The target is an RCK N-terminal domain-containing protein from an Actinomycetes bacterium, and the sequence shown may be only one domain of it. RCK domains are best known as regulatory modules of potassium channels and transporters.

Target sequence: MSVLLVRPSKQIGSAVIGLLTSQGDTVRVIDADASLAARWKELGAYVAVGSEADADLVERAAQDVRTIVLFEDAQTSIGAVLEGAEMAGVERLVVCAPKPADHVLTRMRASQMDHVVLKVGSGLWGRARRVSGTAAAIDAADDLGGHPRLELDLEDATDRRSLGLQR

The site mixes chemistries. A helix presents the acids Asp139 and Asp143 around Ala140, with Asp142 and Glu91 nearby. A loop, Leu144 to His147, leads to a strand containing Arg149 and Leu150. A second helix offers Thr158, Asp159, Arg161, Ser162 and Leu163. Arg66 and Arg92 add positive charge at one edge.

The binder is a 78-residue minibinder whose helix 1, helix 3 and following loop face this site.

Starting binder: DEADRRFQEQIFEVIRLLRAWVKGGDEEARREFLEQIREARRDPRRREANLRVIRSYTERRSNEPAREARELAEELLR

In silico complex, binder last:
Amino acid sequence: MSVLLVRPSKQIGSAVIGLLTSQGDTVRVIDADASLAARWKELGAYVAVGSEADADLVERAAQDVRTIVLFEDAQTSIGAVLEGAEMAGVERLVVCAPKPADHVLTRMRASQMDHVVLKVGSGLWGRARRVSGTAAAIDAADDLGGHPRLELDLEDATDRRSLGLQR
Amino acid sequence: DEADRRFQEQIFEVIRLLRAWVKGGDEEARREFLEQIREARRDPRRREANLRVIRSYTERRSNEPAREARELAEELLR
């Protein structure tokens, strides 16, 4: 089983790929930017170069995927991502963004898809700790048992603890 | 409510320990997990919730620590 990243940001995407591959997970990526696609391949991910607005591409990339992680730049494509995810039988959607869009939250609440929305903080942490902490939160959201339907703020200690993270 | 806060804290601790042991291979977390389960079995609310959380977590994994965690929960909390 694998994890699909949709439009990962440069720093957080690199940290997530590194963390997941070091744990023996297969990581797939959808990214339309060819230079970022080359970076993801170099880090050990399998990359579909193309647009996440194409639900058929999402479905193909999501074969044997347990979790899709949707990053900020892909939020406008939530409809196509959900459609492709449902067709492929994906269990869970993780949304990772500094400011989760209202239309994404509305769509997630209406969907039957299990989900975890992670609001990325910029508060008290330095950049490196924010990047590693966000990667750890994505990993924890993928690892959660049950059928989550959560909207979490990574600057909130209780929310981090609900993921099984340290304070 | 203090009782509800302690209940939530215990559930969070079990989730953390499962991640550390089952995913991370931390053998000390295994010992702490057992301590949590033994204490939780004394309280019907905690017993039910811990069993549910452990069952849910282990459904997504087939490695040996996941099987062991599931078996321990079924034996001690059921």

Structures and outcomes alike are computed, so every binding effect below is a prediction, not a measurement. Each design is compared with the reference, the best binder so far.

## Design 1: R60M

Binder residue 60 sits in the loop after helix 3. What happens when its arginine becomes methionine?

The swap is strongly disfavored by the calculation, and the starting binder remains the reference. Arg60 forms a salt bridge with the target's Glu91 and hydrogen-bonds to the backbone of Asp142, despite lying near Arg66 and Arg92. With Met60 the model finds no trustworthy placement. Probably the loss of charge matters, since methionine cannot pair with an acid.

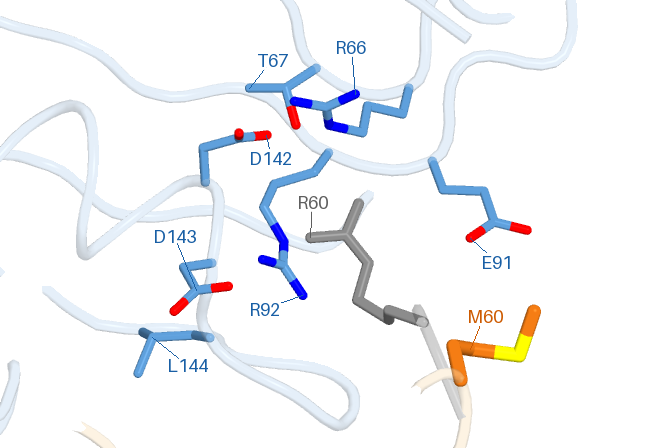
R60M, with the old side chain gray, the new one orange and the target's Arg66, Thr67, Glu91, Arg92, Asp142, Asp143 and Leu144 blue. Only one of the repeated predictions is pictured each time, with dashes for its possible hydrogen bonds; only those that persist from model to model count as bonds in the text.

## Design 2: E9L

Glu9 lies on binder helix 1, at the rim of the interface. Does leucine serve better there?

The calculation disfavors this swap, plainly rather than drastically, and the reference stands. Glu9 makes only marginal contact with the target's Arg161. The variant has no reliable pose, so what Leu9 would touch is unknown. One possible reason is the loss of a negative charge near a positive one.

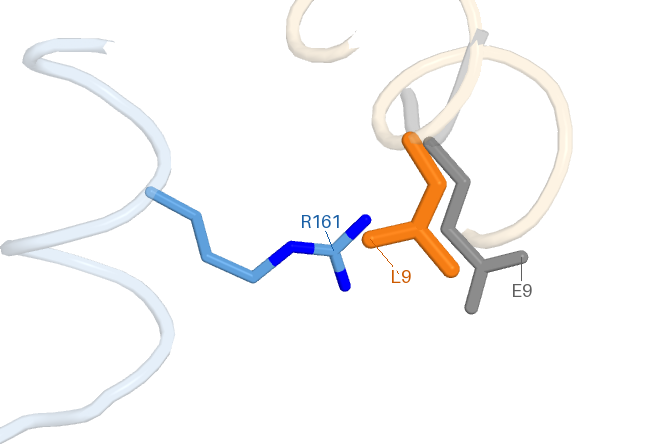
E9L laid onto the earlier design's pose, with the target's Arg161.

## Design 3: E9D/F12Y/R19Y

Three helix 1 residues change together: Glu9 shortens to aspartate, while Phe12 and Arg19 both become tyrosine. How does the set fare?

Strongly disfavored by the calculation, it leaves the reference unchanged. Phe12 packs against Thr158, Arg161 and Ser162; Arg19 forms salt bridges with Asp139 and Asp143. No confident model replaces these contacts. Removing Arg19's charge beside two acids is a likely contributor, but the swaps are not separated.

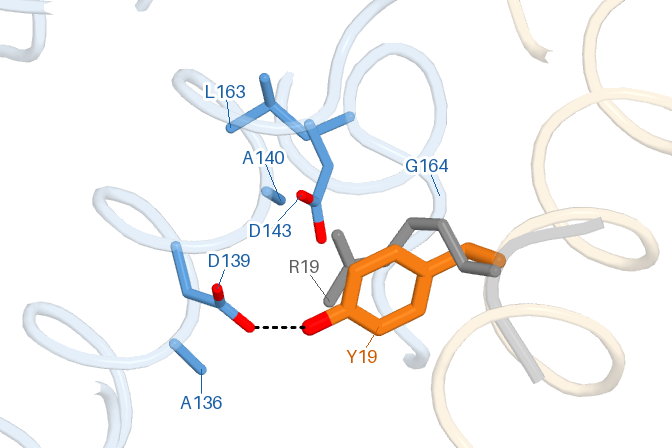
R19Y, with the target's Ala136, Asp139, Ala140, Asp143, Leu163 and Gly164.

## Design 4: F12L/I15F/E32Q

On helix 1, Phe12 becomes leucine and Ile15 becomes phenylalanine; on helix 2, Glu32 becomes glutamine. Does the rearranged set help?

It is favored by the calculation and becomes the reference. The whole pose shifts. Leu12 now packs on Leu144, Pro148 and Leu150, where Phe12 had met Thr158, Arg161 and Ser162. Phe15 packs on Asp143, Leu144 and Leu163, while Ile15 had made only slight contact. Residue 32 has no steady contact either way. Lys23 gains a salt bridge with Asp143, though Arg60 loses Glu91. Better burial of nonpolar side chains may explain the gain, with credit shared across the set.

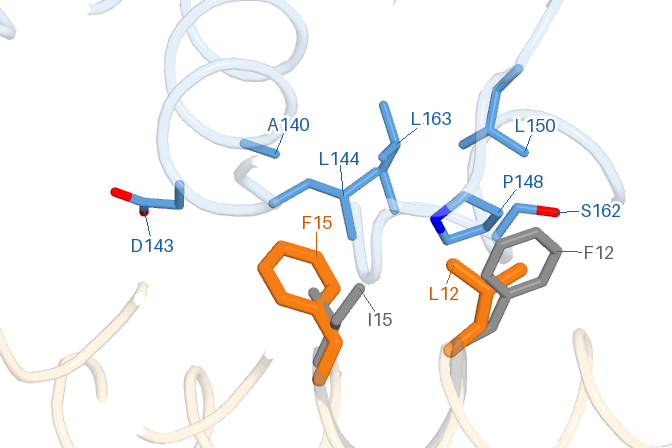
F12L and I15F, the old binder laid onto the new pose, with the target's Ala140, Asp143, Leu144, Pro148, Leu150, Ser162 and Leu163.

## Design 5: R19N/V53K/R60I

Arg19 on helix 1 becomes asparagine, Val53 on helix 3 becomes lysine, and Arg60 in the loop becomes isoleucine. Can the interface absorb all three?

The calculation strongly disfavors the combination, so the reference is kept. Arg19 bridges Asp139 and Asp143, and Arg60 now bridges Asp142 and Asp143; Val53 only grazes His147. The variant yields no dependable pose. Two positive charges facing acids disappear, which plausibly outweighs the lysine added at 53.

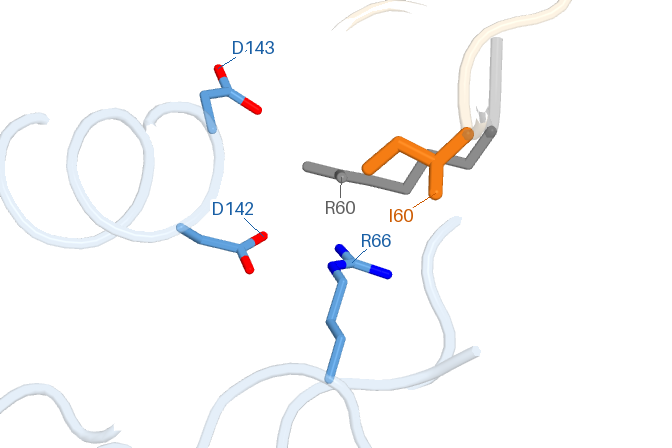
R60I laid onto the earlier design's pose, with the target's Arg66, Asp142 and Asp143.

## Design 6: F15L/R52H/R60Y

Phe15 on helix 1 becomes leucine, Arg52 on helix 3 becomes histidine, and loop residue Arg60 becomes tyrosine. What does the model make of it?

This set, too, is strongly disfavored by the calculation; the reference does not move. Phe15 packs on Asp143, Leu144 and Leu163, Arg52 on His147, and Arg60 bridges Asp142 and Asp143. None of the replacements has a confident placement. Tyrosine's lack of positive charge at 60 is a reasonable suspect, but not an isolated one.

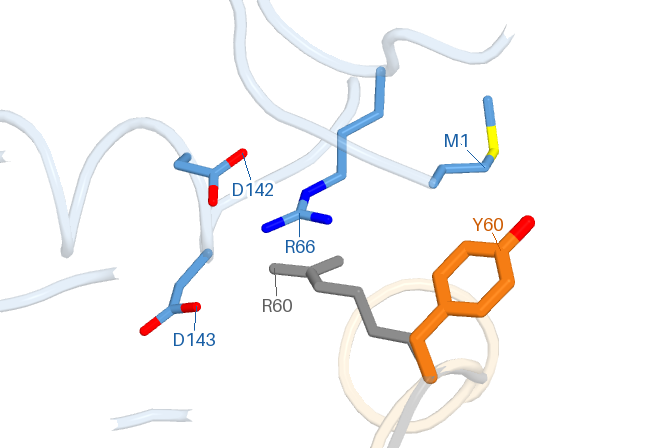
R60Y laid onto the earlier design's pose, with the target's Met1, Arg66, Asp142 and Asp143.

## Design 7: Q36A

Gln36 is on helix 2, away from the target. Can changing it to alanine matter?

Yes: the single swap is strongly favored by the calculation and is carried forward. Neither side chain touches the target steadily. Elsewhere, Gln8 and Leu12 leave Pro148 for Leu150 and Ser162 respectively, Arg16 gains a hydrogen bond to the backbone of Arg161, and Phe15 loses Leu163. These small exchanges do not clearly explain so large an effect.

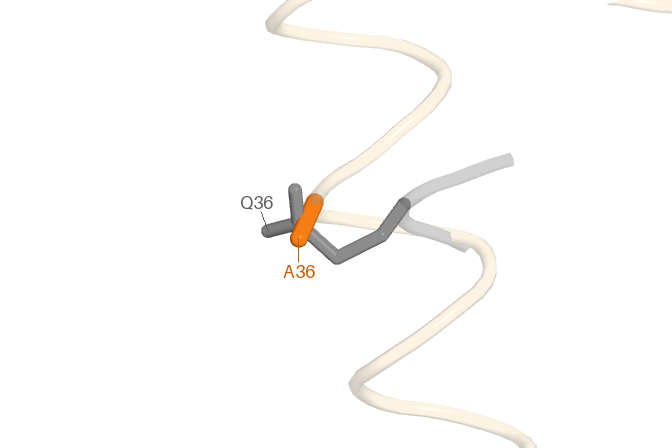
Q36A, where no target residue is close enough to be drawn.

## Design 8: E9L/A20Q/R61Y

Leucine returns at position 9, now joined by Ala20 to glutamine on helix 1 and Arg61 to tyrosine in the loop. Is this context kinder?

The calculation strongly disfavors the set, and the reference holds. Leu9 does pack on Thr158, and Arg5 gains a salt bridge with Asp159. Residue 20 has no steady contact before or after. Tyr61 keeps a hydrogen bond to Asp143 but gives up Arg61's salt bridge, and Arg52 loses its contacts with Gly146. Trading charge for polarity beside an acid may be the cost.

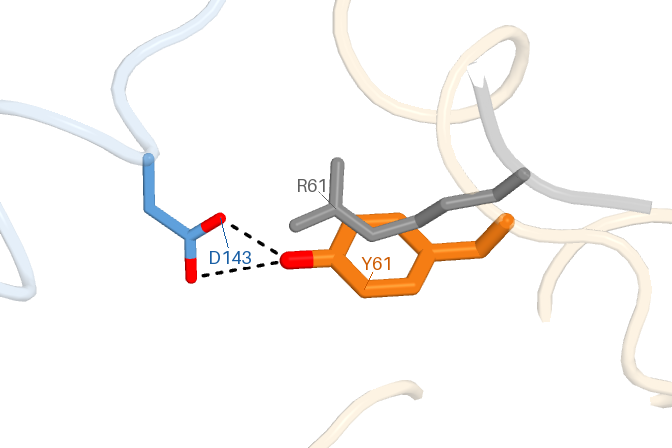
R61Y, with the target's Asp143.

## Design 9: F15L/K23R/Y57F

Phe15 becomes leucine and Lys23 arginine, both on helix 1, while Tyr57 on helix 3 becomes phenylalanine. Are these conservative swaps tolerated?

Together they are strongly disfavored by the calculation, leaving the reference in place. Yet Leu15 still packs on Asp143 and Leu144, Arg23 keeps the salt bridges with Asp139 and Asp143 and adds a hydrogen bond to the target's Gln23, and Phe57 still packs on Asp143. Arg16 loses its backbone hydrogen bond to Arg161 and its packing on Leu163. The contacts offer only a partial explanation.

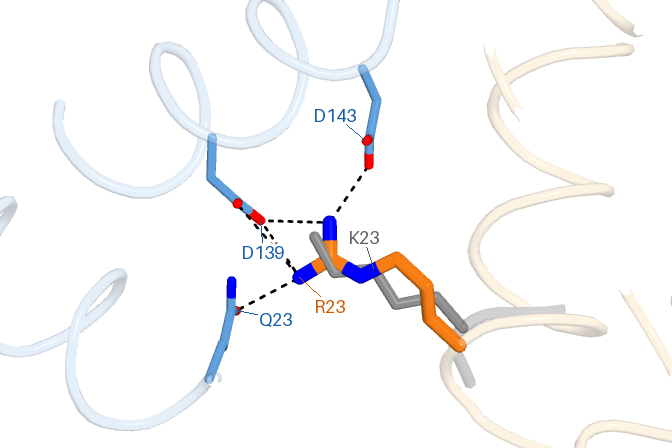
K23R, with the target's Gln23, Asp139 and Asp143.

## Design 10: R16N/R19Q/R60M

Three arginines turn neutral: Arg16 and Arg19 on helix 1, and Arg60 in the loop. How much does that cost?

A great deal: the set is strongly disfavored by the calculation, and the reference survives. Arg16 hydrogen-bonds to the backbone of Arg161 and packs on Ser162, Leu163 and Gly164. Arg19 bridges Asp139 and Asp143, and Arg60 bridges Asp143. The variant has no convincing pose, plausibly because so much positive charge is gone from an acidic surface.

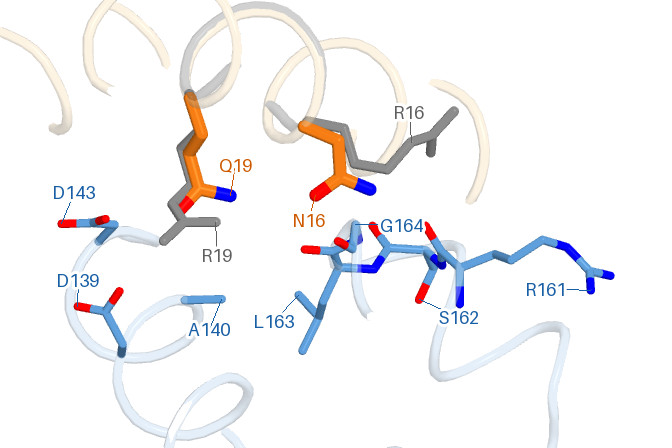
R16N and R19Q laid onto the earlier design's pose, with the target's Asp139, Ala140, Asp143, Arg161, Ser162, Leu163 and Gly164.

## Design 11: F15W/R19E/K23M

All three swaps are on helix 1: Phe15 grows to tryptophan, Arg19 reverses charge to glutamate, and Lys23 becomes methionine. What follows?

The calculation strongly disfavors them as a group, and the reference is unchanged. Arg19 and Lys23 both bridge Asp139 and Asp143, while Phe15 packs on Asp143 and Leu144. No reliable pose emerges. Glutamate would probably repel those same acids, though the larger Trp15 cannot be cleared of blame.

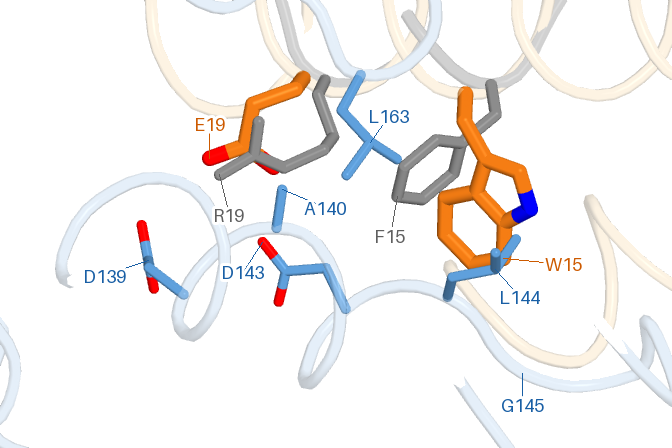
F15W and R19E laid onto the earlier design's pose, with the target's Asp139, Ala140, Asp143, Leu144, Gly145 and Leu163.

## Design 12: E9L/R38E/S56A

Leu9 appears again, this time with Arg38 to glutamate on helix 2 and Ser56 to alanine on helix 3. Does the new company change the result?

This set is favored by the calculation and becomes the reference. Leu9 packs on Thr158 and Arg5 bridges Asp159, as in design 8, but here Arg52 keeps Gly146. Ala56 packs on Gly145 just as Ser56 did, and residue 38 has no steady contact. Arg16 trades its backbone hydrogen bond for packing on Arg161, a like charge. Leu9's nonpolar packing may help, but no swap earns sole credit.

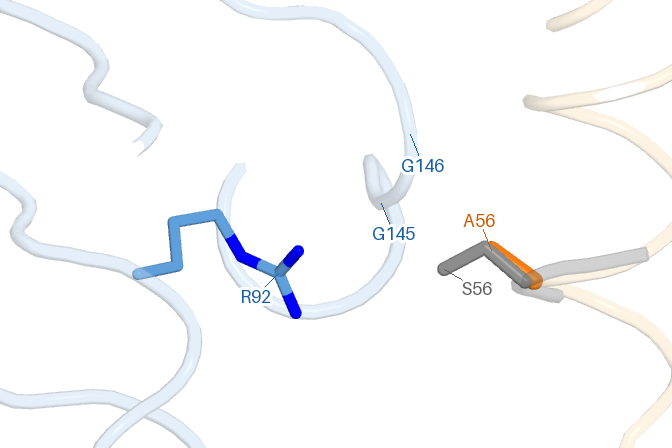
S56A, with the target's Arg92, Gly145 and Gly146.

## Design 13: F15Y/R19S/R52K

Phe15 gains a hydroxyl as tyrosine, Arg19 shrinks to serine, and Arg52 on helix 3 becomes lysine. Does the interface hold?

The trio is strongly disfavored by the calculation; the reference persists. Phe15 packs on Asp143 and Leu144, Arg19 bridges Asp139 and Asp143, and Arg52 hydrogen-bonds to the backbone of Gly146. The new side chains have no confident placement. Serine's missing charge is the simplest likely reason.

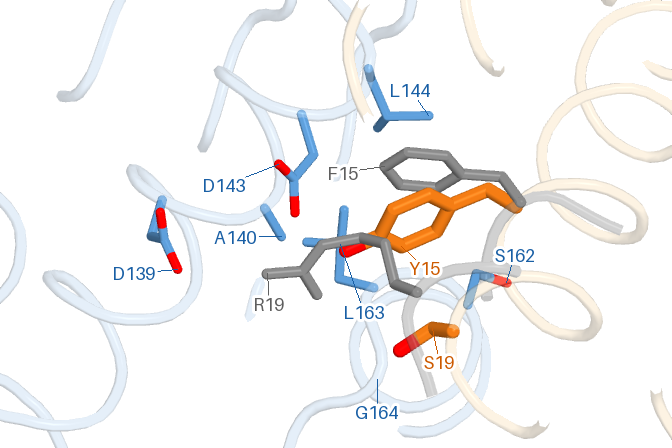
F15Y and R19S, with the target's Asp139, Ala140, Asp143, Leu144, Ser162, Leu163 and Gly164.

## Design 14: I11L/R19Y/R60Q

Ile11 becomes leucine and Arg19 tyrosine on helix 1, while Arg60 in the loop becomes glutamine. Can polar, uncharged groups stand in for arginine?

Not here: the set is strongly disfavored by the calculation, and the reference remains. Ile11 packs on His147, Arg19 bridges Asp139 and Asp143, and Arg60 again bridges Glu91. The variant gives no dependable pose. Tyrosine and glutamine cannot form those salt bridges, a probable part of the loss.

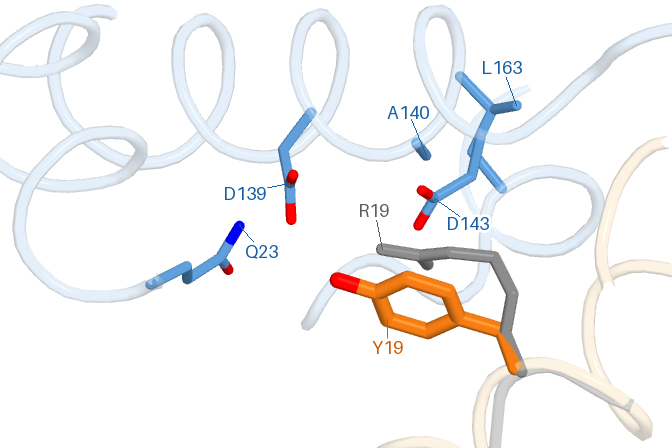
R19Y laid onto the earlier design's pose, with the target's Gln23, Asp139, Ala140, Asp143 and Leu163.

## Design 15: K23M/Y57F/R61D

Lys23 on helix 1 becomes methionine, Tyr57 on helix 3 phenylalanine, and Arg61 in the loop aspartate. What is the combined effect?

It is strongly disfavored by the calculation, and the reference is retained. Met23 merely skims Asp143, losing Lys23's salt bridges with Asp139 and Asp143. Asp61 has no steady contact, whereas Arg61 bridged Asp143. Phe57 packs as Tyr57 did. Arg60 swings from Glu91 to Asp142 and Asp143, evidently without making up the difference. The likely cause is lost positive charge.

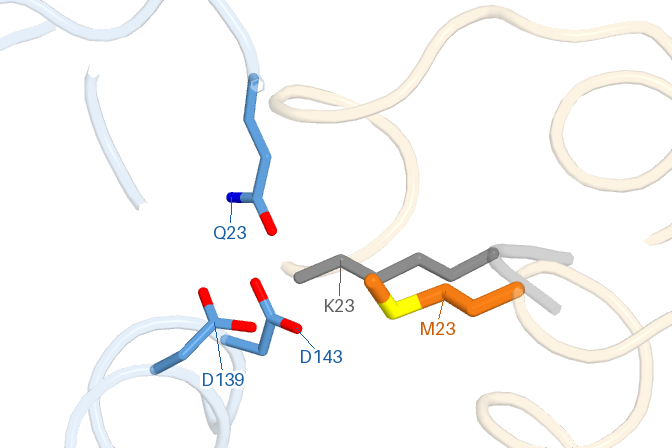
K23M, with the target's Gln23, Asp139 and Asp143.

## The best binder and its lessons

The best binder is design 12, strongly favored by the calculation over the start. It carries E9L/F12L/I15F/E32Q/Q36A/R38E/S56A.

Final binder: DEADRRFQLQILEVFRLLRAWVKGGDEEARRQFLEAIEEARRDPRRREANLRVIRAYTERRSNEPAREARELAEELLR

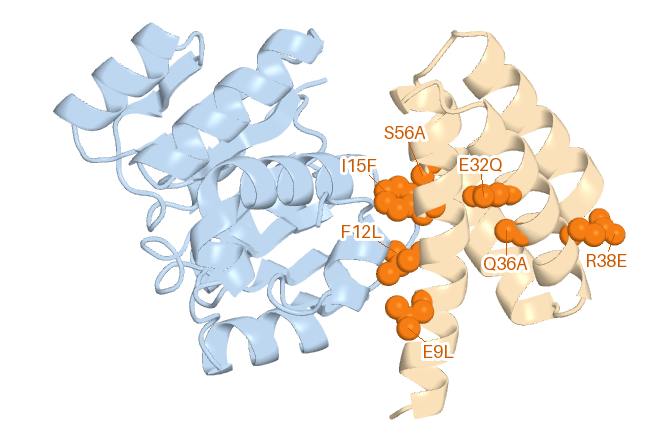
The whole final complex, target pale blue and binder pale orange, with side chains that differ from the start as orange spheres.

Above all, the predictions favor positive charge facing the target's acids. Arg19 and Lys23 meet Asp139 and Asp143, Arg61 meets Asp143, Arg60 meets Glu91, and Arg5 meets Asp156 and Asp159. Only R60M tests one of these alone; every replacement of Arg19 falls in a losing group. Arginine at 23 keeps the salt bridges, but its group loses, so charge there may not be sufficient.

Nonpolar side chains suit the neighboring patch: Leu12 against Leu144, Leu150 and Ser162, and Phe15 against Asp143 and Leu144. Leucine, tryptophan and tyrosine at 15 all appear in losing groups, so phenylalanine is the safer choice, though not a proven one. Leu9 reaches Thr158, but its value depends on context. Small Ala56 fits beside Gly145, and Arg52 suits the backbone of Gly146.

What to avoid is neutral or acidic replacements near Asp139 and Asp143. Positions away from the target deserve attention too: Q36A is strongly favored alone, for reasons the contacts do not reveal.